Interviewer: The target is a bacterial FeoA domain protein: MPLNLADINTDYTIQKICGNEDDRHHLETLGFIEGATIRIVSVLFGSYIVRIKESKIGINQAFAKMIIVQT

The starting nanobody, numbered sequentially along its chain, is: QVQLAESGGGLVQAGGSLRLSCAASGRTSSLYVMGWFRQAPGKERDFVAGIDLSDGSTYYADSVKGRFTITRDNYKNTLYLQMDSLKPEDTAVYYCKGVRWLPGGYGIRPVWGQGTLVTVSS

Predicted complex (target, then binder):
């Protein structure tokens, strides 16, 4: 399921990252990789503040829907 | 205040087809993504299919790819799930989910329908 369909303040496991090669590599370098735990902490004006590992990172809708999580 | 209502569930033989509908009413302009989930007895609610309402991108669980098709009618504010080549394993209560922006851009909220039962007999 794409992350933008997921519930806020709920832990999910990343299944895969979609998108073109440059976008996938960018997200992977930030820690968005298969098996990592992700949580949406807040959403402001279409920006997702997510916790990945020990970091909080802001991503837009386009990046959020590239992150496929397990239900 | 958005409300979702599912319909189209029923009993069908394996290999058959059904089309589920999810009618959205209320302040539907705040919805930005919708999807279908299902829950079999004794199991957790699983993702089936999703659609981004801004650009029409679609997403499917691996178990339904090639058999199910999610679409929407922009005119009627209605989400559809065409289910073909149904298997007994597809037996579940099917739920429509939407996610909406809260006013002022501060947060999001899910909305769920009541569910519709699909039973696939062997």
């Amino acid at each position: 399921m794409p992350l933008n369909l997921a519930d806020i303040n709920t832990d999910y496991t990343i299944q895969k990252i979609c998108g073109n090669e440059d976008d996938r590599h960018h997200l992977e370098t930030l820690g968005f990789i298969e098996g990592a735990t992700i949580r949406i902490v807040s959403v402001l004006f279409g920006s997702y503040i997510v916790r990945i590992k020990e970091s909080k990172i802001g991503i837009n809708q386009a990046f959020a829907k590239m992150i496929i999580v397990q239900t | 205040q958005v409300q979702l209502a599912e319909s189209g569930g029923g009993l069908v033989q394996a290999g058959g087809s059904l089309r589920l509908s999810c009618a959205a009413s209320g302040r539907t302009s705040s919805l930005y993504v919708m999807g279908w989930f299902r829950q079999a007895p004794g199991k957790e609610r699983d993702f089936v299919a999703g659609i981004d309402l801004s650009d029409g991108s679609t997403y499917y669980a691996d178990s339904v790819k090639g058999r199910f098709t999610i679409t929407r009618d922009n005119y009627k504010n209605t989400l559809y799930l065409q289910m073909d080549s149904l298997k007994p394993e597809d037996t579940a209560v099917y739920y429509c989910k939407g996610v909406r922006w809260l006013p002022g851009g501060y947060g999001i909220r899910p909305v769920w329908g009541q569910g519709t039962l699909v039973t696939v007999s062997s």

Designer: All structures and binding outcomes here are computed predictions, not experimental measurements.

Interviewer: Does the binder variant with V33T, Y106S, G107T and I108T bind more tightly than the starting sequence?

Designer: No, predicted binding is far weaker, with no reliable pose. In the binder, CDR1's V33 rests against target N4 and L5. In CDR3, Y106 covers target L44 and F45, while G107 and I108 meet target V43 through a backbone hydrogen bond and side-chain packing, respectively. Small polar replacements probably suit these greasy surfaces poorly. The start remains the parent sequence, the best so far.

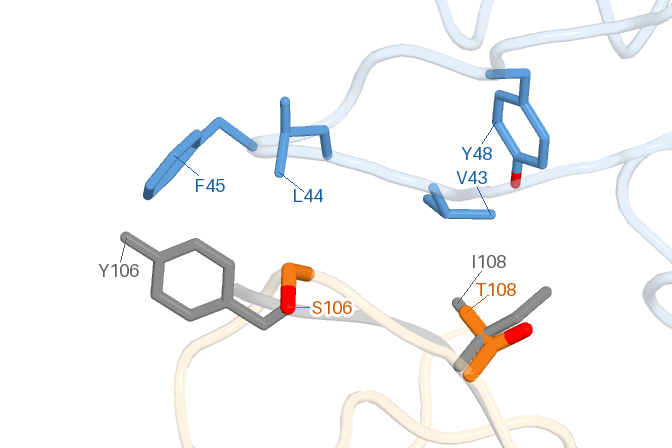
Y106S and I108T near target V43, L44 and F45, with old side chains gray, new ones orange and target residues blue. Only one of the repeated predictions is pictured each time, with dashes for its possible hydrogen bonds; a bond that most other predictions lack is treated as absent in the text.

Interviewer: Do V33I and V99K strengthen or weaken the complex?

Designer: They weaken it greatly in the prediction, leaving the pose uncertain. Both binder valines, including V99 in CDR3, touch target L5. Isoleucine could crowd that leucine, or lysine could put a charge against it; this variant cannot separate the two.

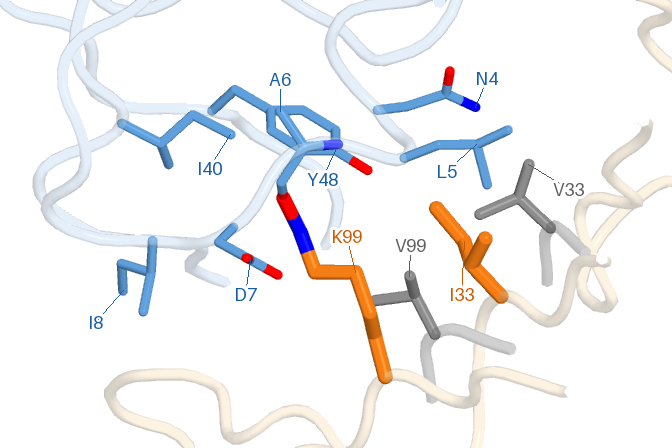
V99K and V33I near target N4, L5, A6 and D7.

Interviewer: If the parent sequence acquires D55Y, which way does binding move?

Designer: Downward, most likely, and the model cannot settle on a pose. Binder D55, in CDR2, forms a salt bridge with target K65. Tyrosine is neutral, so losing that charge pairing is a plausible cause.

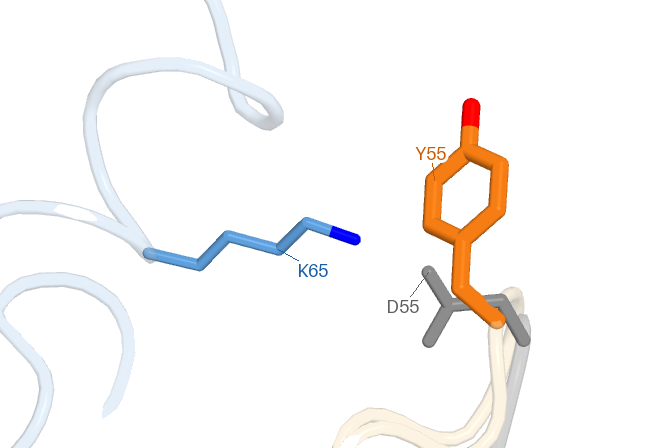
D55Y beside target K65.

Interviewer: How is binding affected by Y106F?

Designer: It isn't, really, according to the prediction. Phenylalanine lies against target L44 and F45 just as tyrosine does, suggesting that the hydroxyl adds little. The parent sequence keeps Y106.

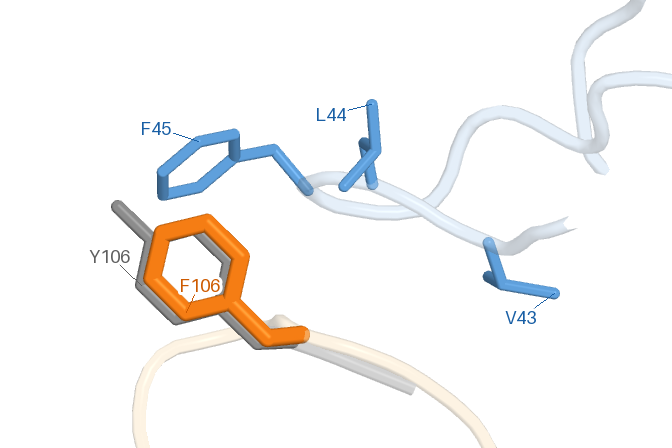
Y106F beside target V43, L44 and F45.

Interviewer: Does a variant with Y32E, V33S, D52K and Y106S bind less or more avidly?

Designer: Far less avidly, by prediction, with no dependable pose. Binder Y32, in CDR1, hydrogen-bonds to target Y48 and touches Q61. Binder D52, in CDR2, hydrogen-bonds to target N4 and pairs with K65, which a lysine would be expected to repel. The serines also remove hydrophobic bulk, so there are several possible causes.

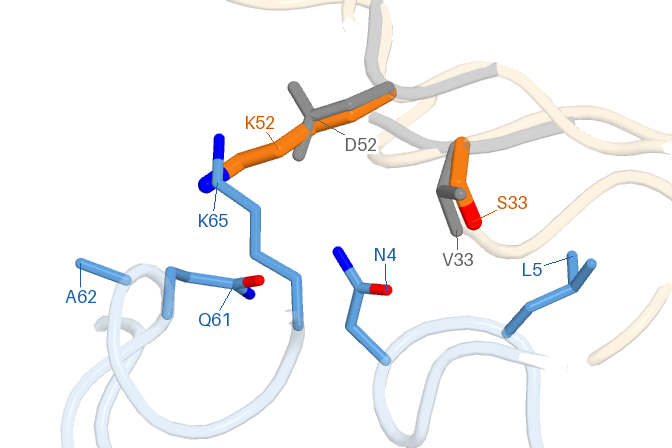
V33S and D52K near target N4, L5 and K65, with the variant laid onto the parent's pose.

Interviewer: Does G105A tend to improve or spoil binding?

Designer: It spoils predicted binding badly, and no convincing pose emerges. Binder G105, in CDR3, makes a backbone hydrogen bond with target F45. Alanine could make that bond too, so I infer that its methyl group crowds the contact or disfavors the loop's shape.

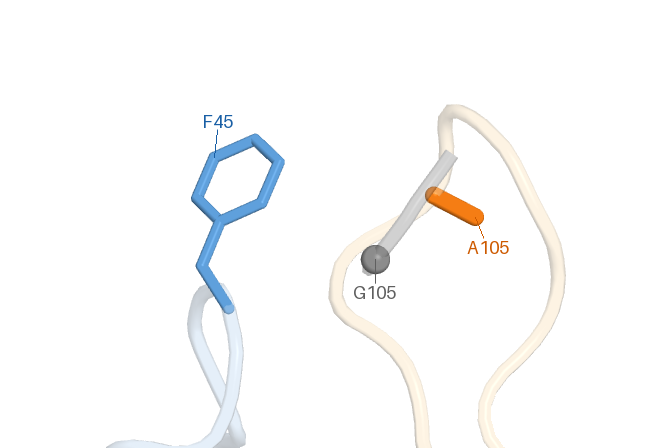
G105A beside target F45.

Interviewer: Is binding tighter with G35V and Y59V?

Designer: No, it is predicted to be much weaker, without a trustworthy pose. Binder G35, in CDR1, only grazes target L5, while Y59, in CDR2, rests on target P2 and I68. Valine may be too short to replace that ring, though the added bulk at 35 could also matter.

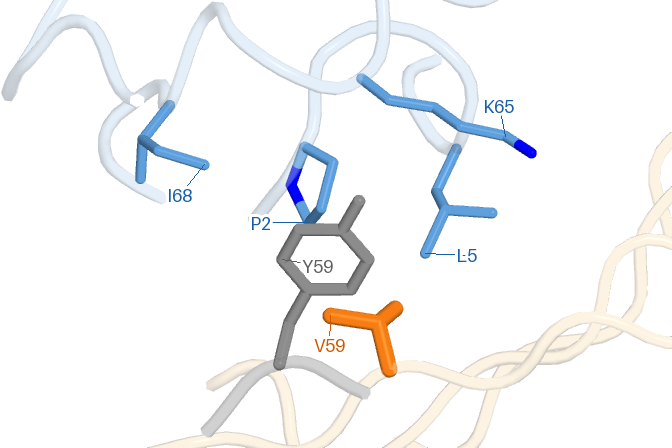
Y59V near target P2, L5, K65 and I68.

Interviewer: Do Y32V, S57G, W101A and G105A strengthen or weaken the complex?

Designer: They weaken the modelled complex severely, leaving its arrangement unclear. Valine cannot make binder Y32's hydrogen bond to target Y48. CDR2's S57 and CDR3's W101 only brush target K65 and Q61, respectively. G105A is very damaging alone, so this says little about the others.

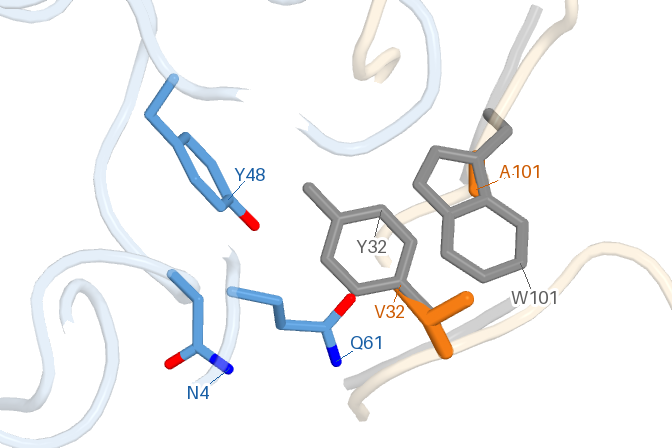
Y32V and W101A near target N4, Y48 and Q61.

Interviewer: Suppose the parent sequence acquires Y32N and G35I. Where does binding go?

Designer: Upward, most likely, and this becomes the parent sequence. Binder N32 has no lasting target contact, but I35 now presses on target L5, which glycine hardly reached. The pose shifts: binder D52 and Y59 gain hydrogen bonds to target Q61 and N4, respectively, while framework F37 trades target L5 for T71. Filling space beside L5 may help, though neither substitution is isolated.

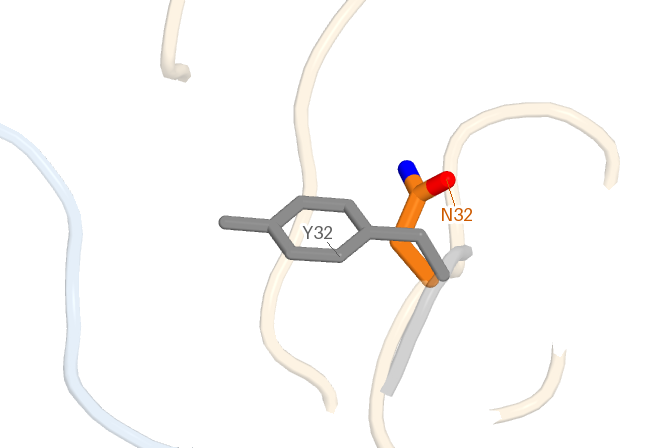
Y32N, with the old binder laid onto the new pose and no target residue close enough to draw.

Interviewer: How is binding affected by D52S, V99Y, G104K and P110N?

Designer: Very negatively, in the prediction, and the pose is unresolved. In this parent, binder D52 hydrogen-bonds to target Q61, and CDR3's P110 rests on target D7. Binder V99 skims target L5, A6 and D7, and G104 skims L44. Large side chains at those close approaches may not fit, but the cause is uncertain.

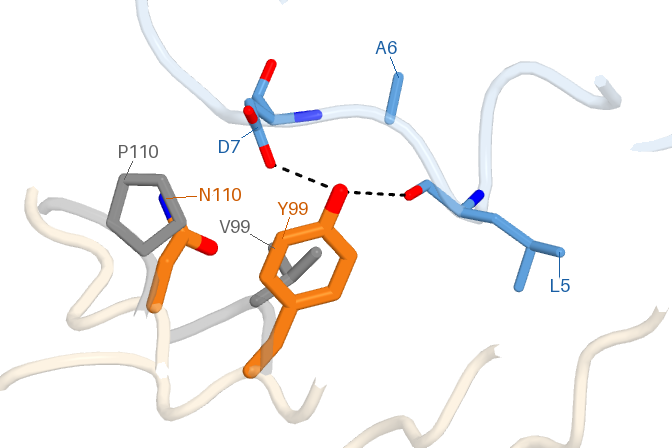
V99Y and P110N near target L5, A6 and D7.

Interviewer: Is binding less or more avid with V33S, G50N, K97N and W101L?

Designer: Much less avid, the model predicts, with no reliable pose. Asparagine cannot keep the salt bridge from CDR3's K97 to target D7. Binder positions 33 and 50, the latter in CDR2, place polar side chains by target L5. Leucine also offers less surface than W101, which now lies against target I8 and V43.

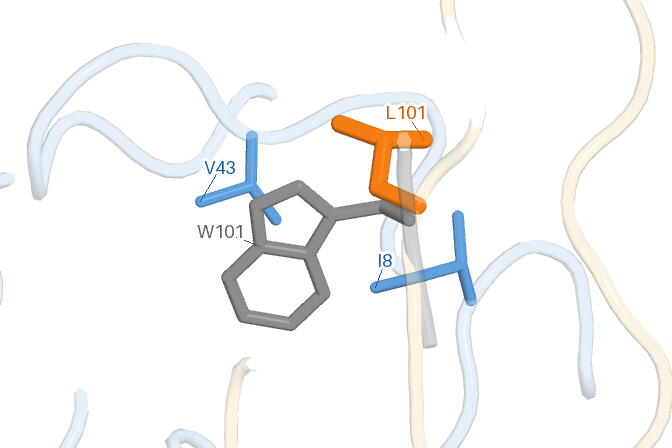
W101L near target I8 and V43, with the variant laid onto the parent's pose.

Interviewer: Do R100E, G104H, G105A and G107S, all in CDR3, improve or spoil binding?

Designer: They tend to spoil predicted binding. Binder G105's backbone hydrogen bond, made to target V43 in this parent, disappears. Positions 100 and 104 lose their light contacts with target I8 and L44, and S107 only brushes I8 and V43. The pose shifts, and binder D52 and D55 gain salt bridges to target K65, apparently without making up the loss.

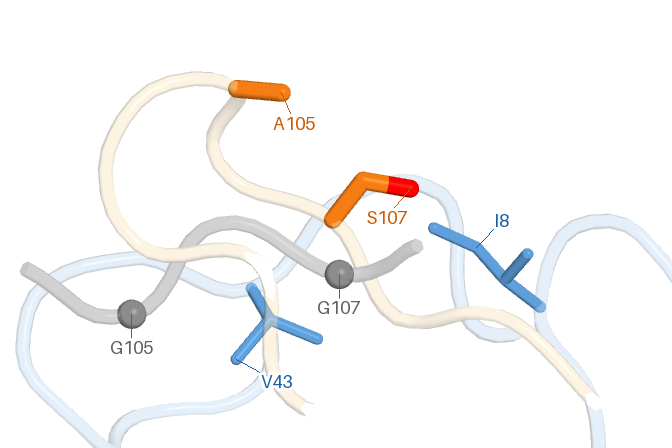
G105A and G107S near target I8 and V43, with the old binder laid onto the new pose.

Interviewer: Does the G50V variant bind more tightly?

Designer: No, predicted binding is far weaker, and the pose is indeterminate. Binder G50 sits just within reach of target L5, which binder I35 already contacts. There may be no room for valine in this parent.

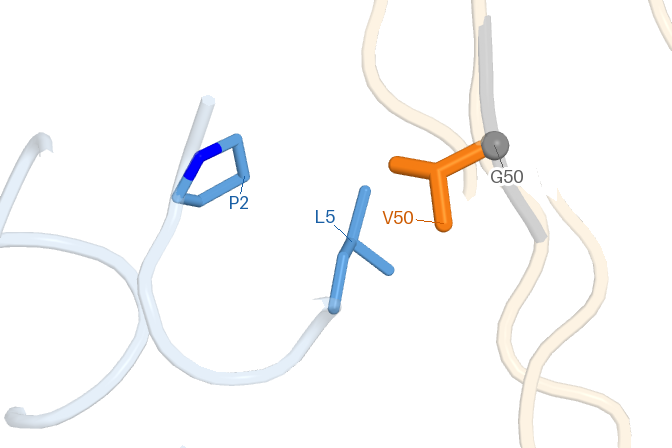
G50V near target P2 and L5, with the variant laid onto the parent's pose.

Interviewer: Do I35G, G50V, R100E and P110G strengthen or weaken the complex?

Designer: They are predicted to strengthen it, giving a new parent sequence. Binder V50 now fits against target P2 and L5, while G35 hardly touches L5. Since G50V alone fares badly, I infer that removing I35 makes room, although the other substitutions may contribute. Binder E100 has no steady contact, and G110 only grazes target D7. In the shifted pose, binder F37 regains target L5, and N32 hydrogen-bonds to target Y48 and Q61.

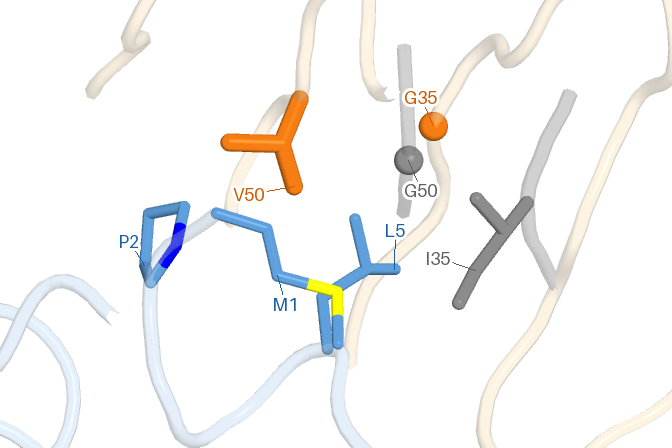
G50V and I35G near target M1, P2 and L5.

Interviewer: If we add S54T and Y59W, which way does binding move?

Designer: Sharply downward, most likely. Binder position 54, in CDR2, just brushes target Q61 either way. W59 keeps target P2 and I68 and also lies against K16 and C18, but lacks tyrosine's hydrogen bond to K16. Binder N32 loses its hydrogen bonds too. The broader packing apparently does not compensate.

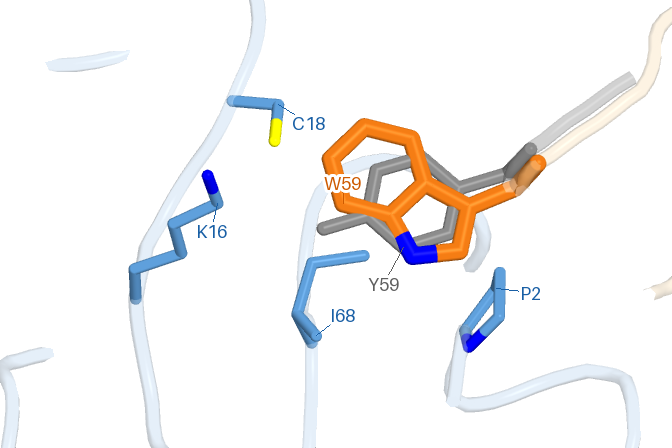
Y59W near target P2, K16, C18 and I68.

Interviewer: How is binding affected by N32Y?

Designer: Positively, in the prediction, so it is carried forward. Binder Y32 keeps the hydrogen bond to target Y48 but not the one to Q61. Binder V33 gains packing on target N4, and D52 exchanges its bond to Q61 for packing on K65, while G107 loses a backbone bond to target V43. Tyrosine may seat this edge better, though the mixed changes don't fully explain the gain.

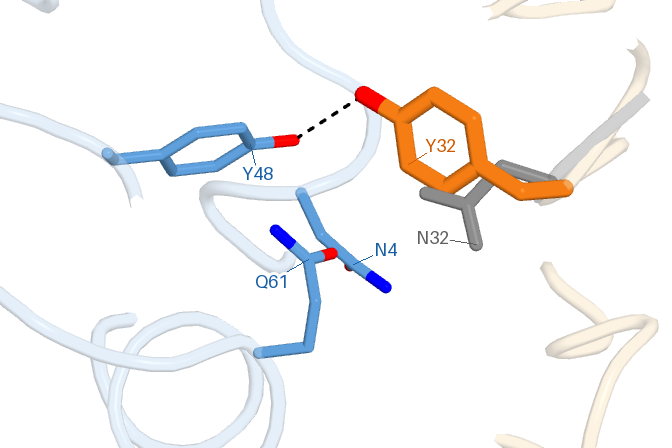
N32Y near target N4, Y48 and Q61.

Interviewer: Does a variant with Y59F, G105L, G107R and I108F bind less or more avidly?

Designer: Far less avidly, as computed, with no credible pose. Binder F59 lacks the hydroxyl that bonds to target K16. The other substitutions add bulk where CDR3 meets target I8, V43 and F45, and may disrupt G105's backbone bond to F45.

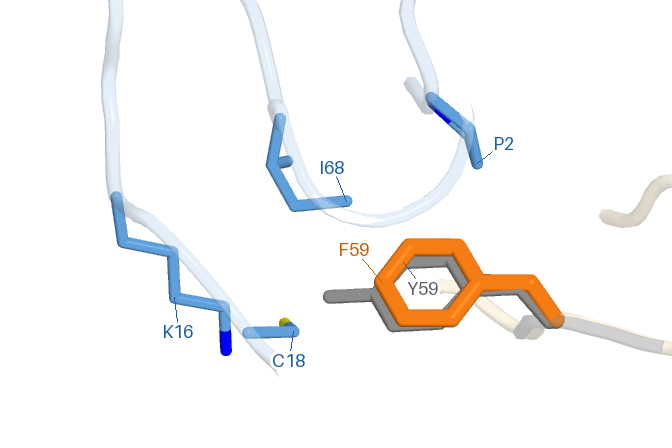
Y59F near target P2, K16, C18 and I68, with the variant laid onto the parent's pose.

Interviewer: Does Y59I tend to improve or spoil binding?

Designer: It spoils predicted binding greatly. Isoleucine still touches target P2, but loses I68 and the hydrogen bond to K16. Tyrosine's reach and hydroxyl together seem to suit this spot.

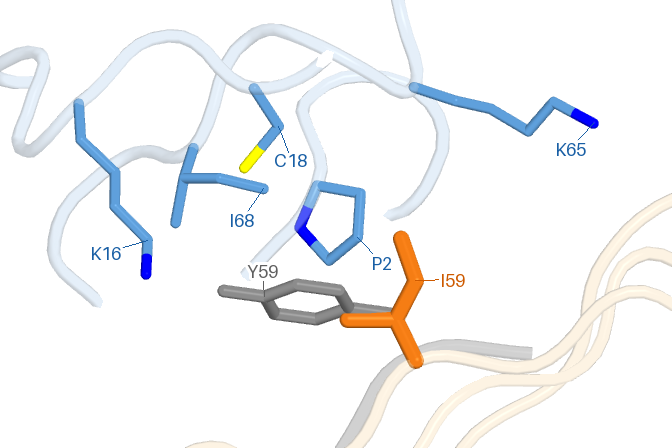
Y59I near target P2, K16 and I68.

Interviewer: Is binding tighter with Y32F and W101L?

Designer: No, it is predicted to be much weaker. Binder F32 touches target Q61 but cannot hydrogen-bond to Y48. W101 spans target V43, G46 and Q61, whereas leucine scarcely reaches V43. Binder G107 regains its backbone bond to V43, and D52 loses its packing on target K65. Either substitution could account for the decline.

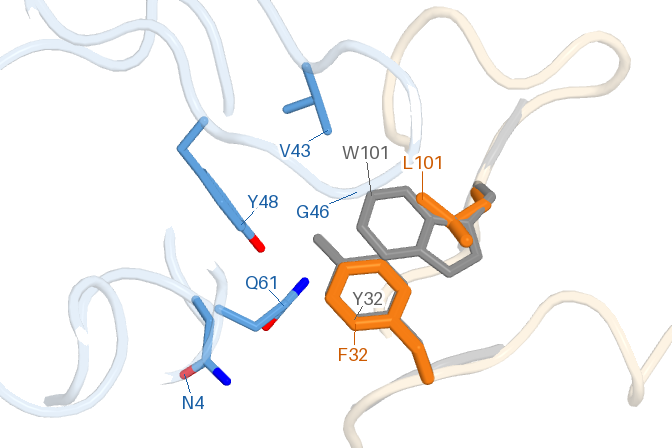
Y32F and W101L near target V43, G46, Y48 and Q61.

Interviewer: Which design comes out best overall?

Designer: The parent sequence established by N32Y, which has a confidently modelled interface and far better predicted binding than the start. With positions 32 and 35 restored, it differs only by G50V, R100E and P110G: QVQLAESGGGLVQAGGSLRLSCAASGRTSSLYVMGWFRQAPGKERDFVAVIDLSDGSTYYADSVKGRFTITRDNYKNTLYLQMDSLKPEDTAVYYCKGVEWLPGGYGIRGVWGQGTLVTVSS

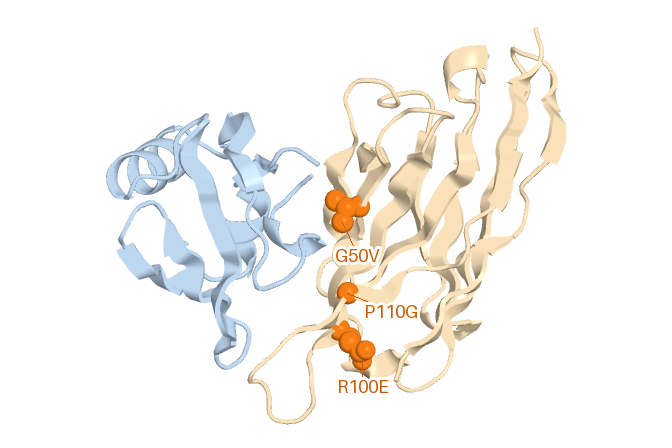
The final complex, with the target pale blue, the binder pale orange and side chains that differ from the start as orange spheres.

Interviewer: What does this target want from a binder?

Designer: The predictions favor a snug hydrophobic cradle around target M1, P2 and L5, built from binder V33, V50, V99 and framework F37 and F47. They favor bulk at either 35 or 50, apparently not both, with V50 and G35 in the best design.

Around that cradle, they favor acidic binder D52 and D55 facing target K65, assisted by a hydrogen bond from S57, and basic K97 facing target D7. Binder tyrosines at 32 and 59 supply hydrogen bonds to target Y48 and K16, respectively. Along target V43 through G46, the preferred CDR3 has W101, glycine at 105, tyrosine or phenylalanine at 106, and hydrophobic I108.

The predictions disfavor replacing binder G105, Y59 or D55. Polar side chains facing target L5 and a smaller residue at binder 101 also look risky, though that evidence comes only from combined substitutions.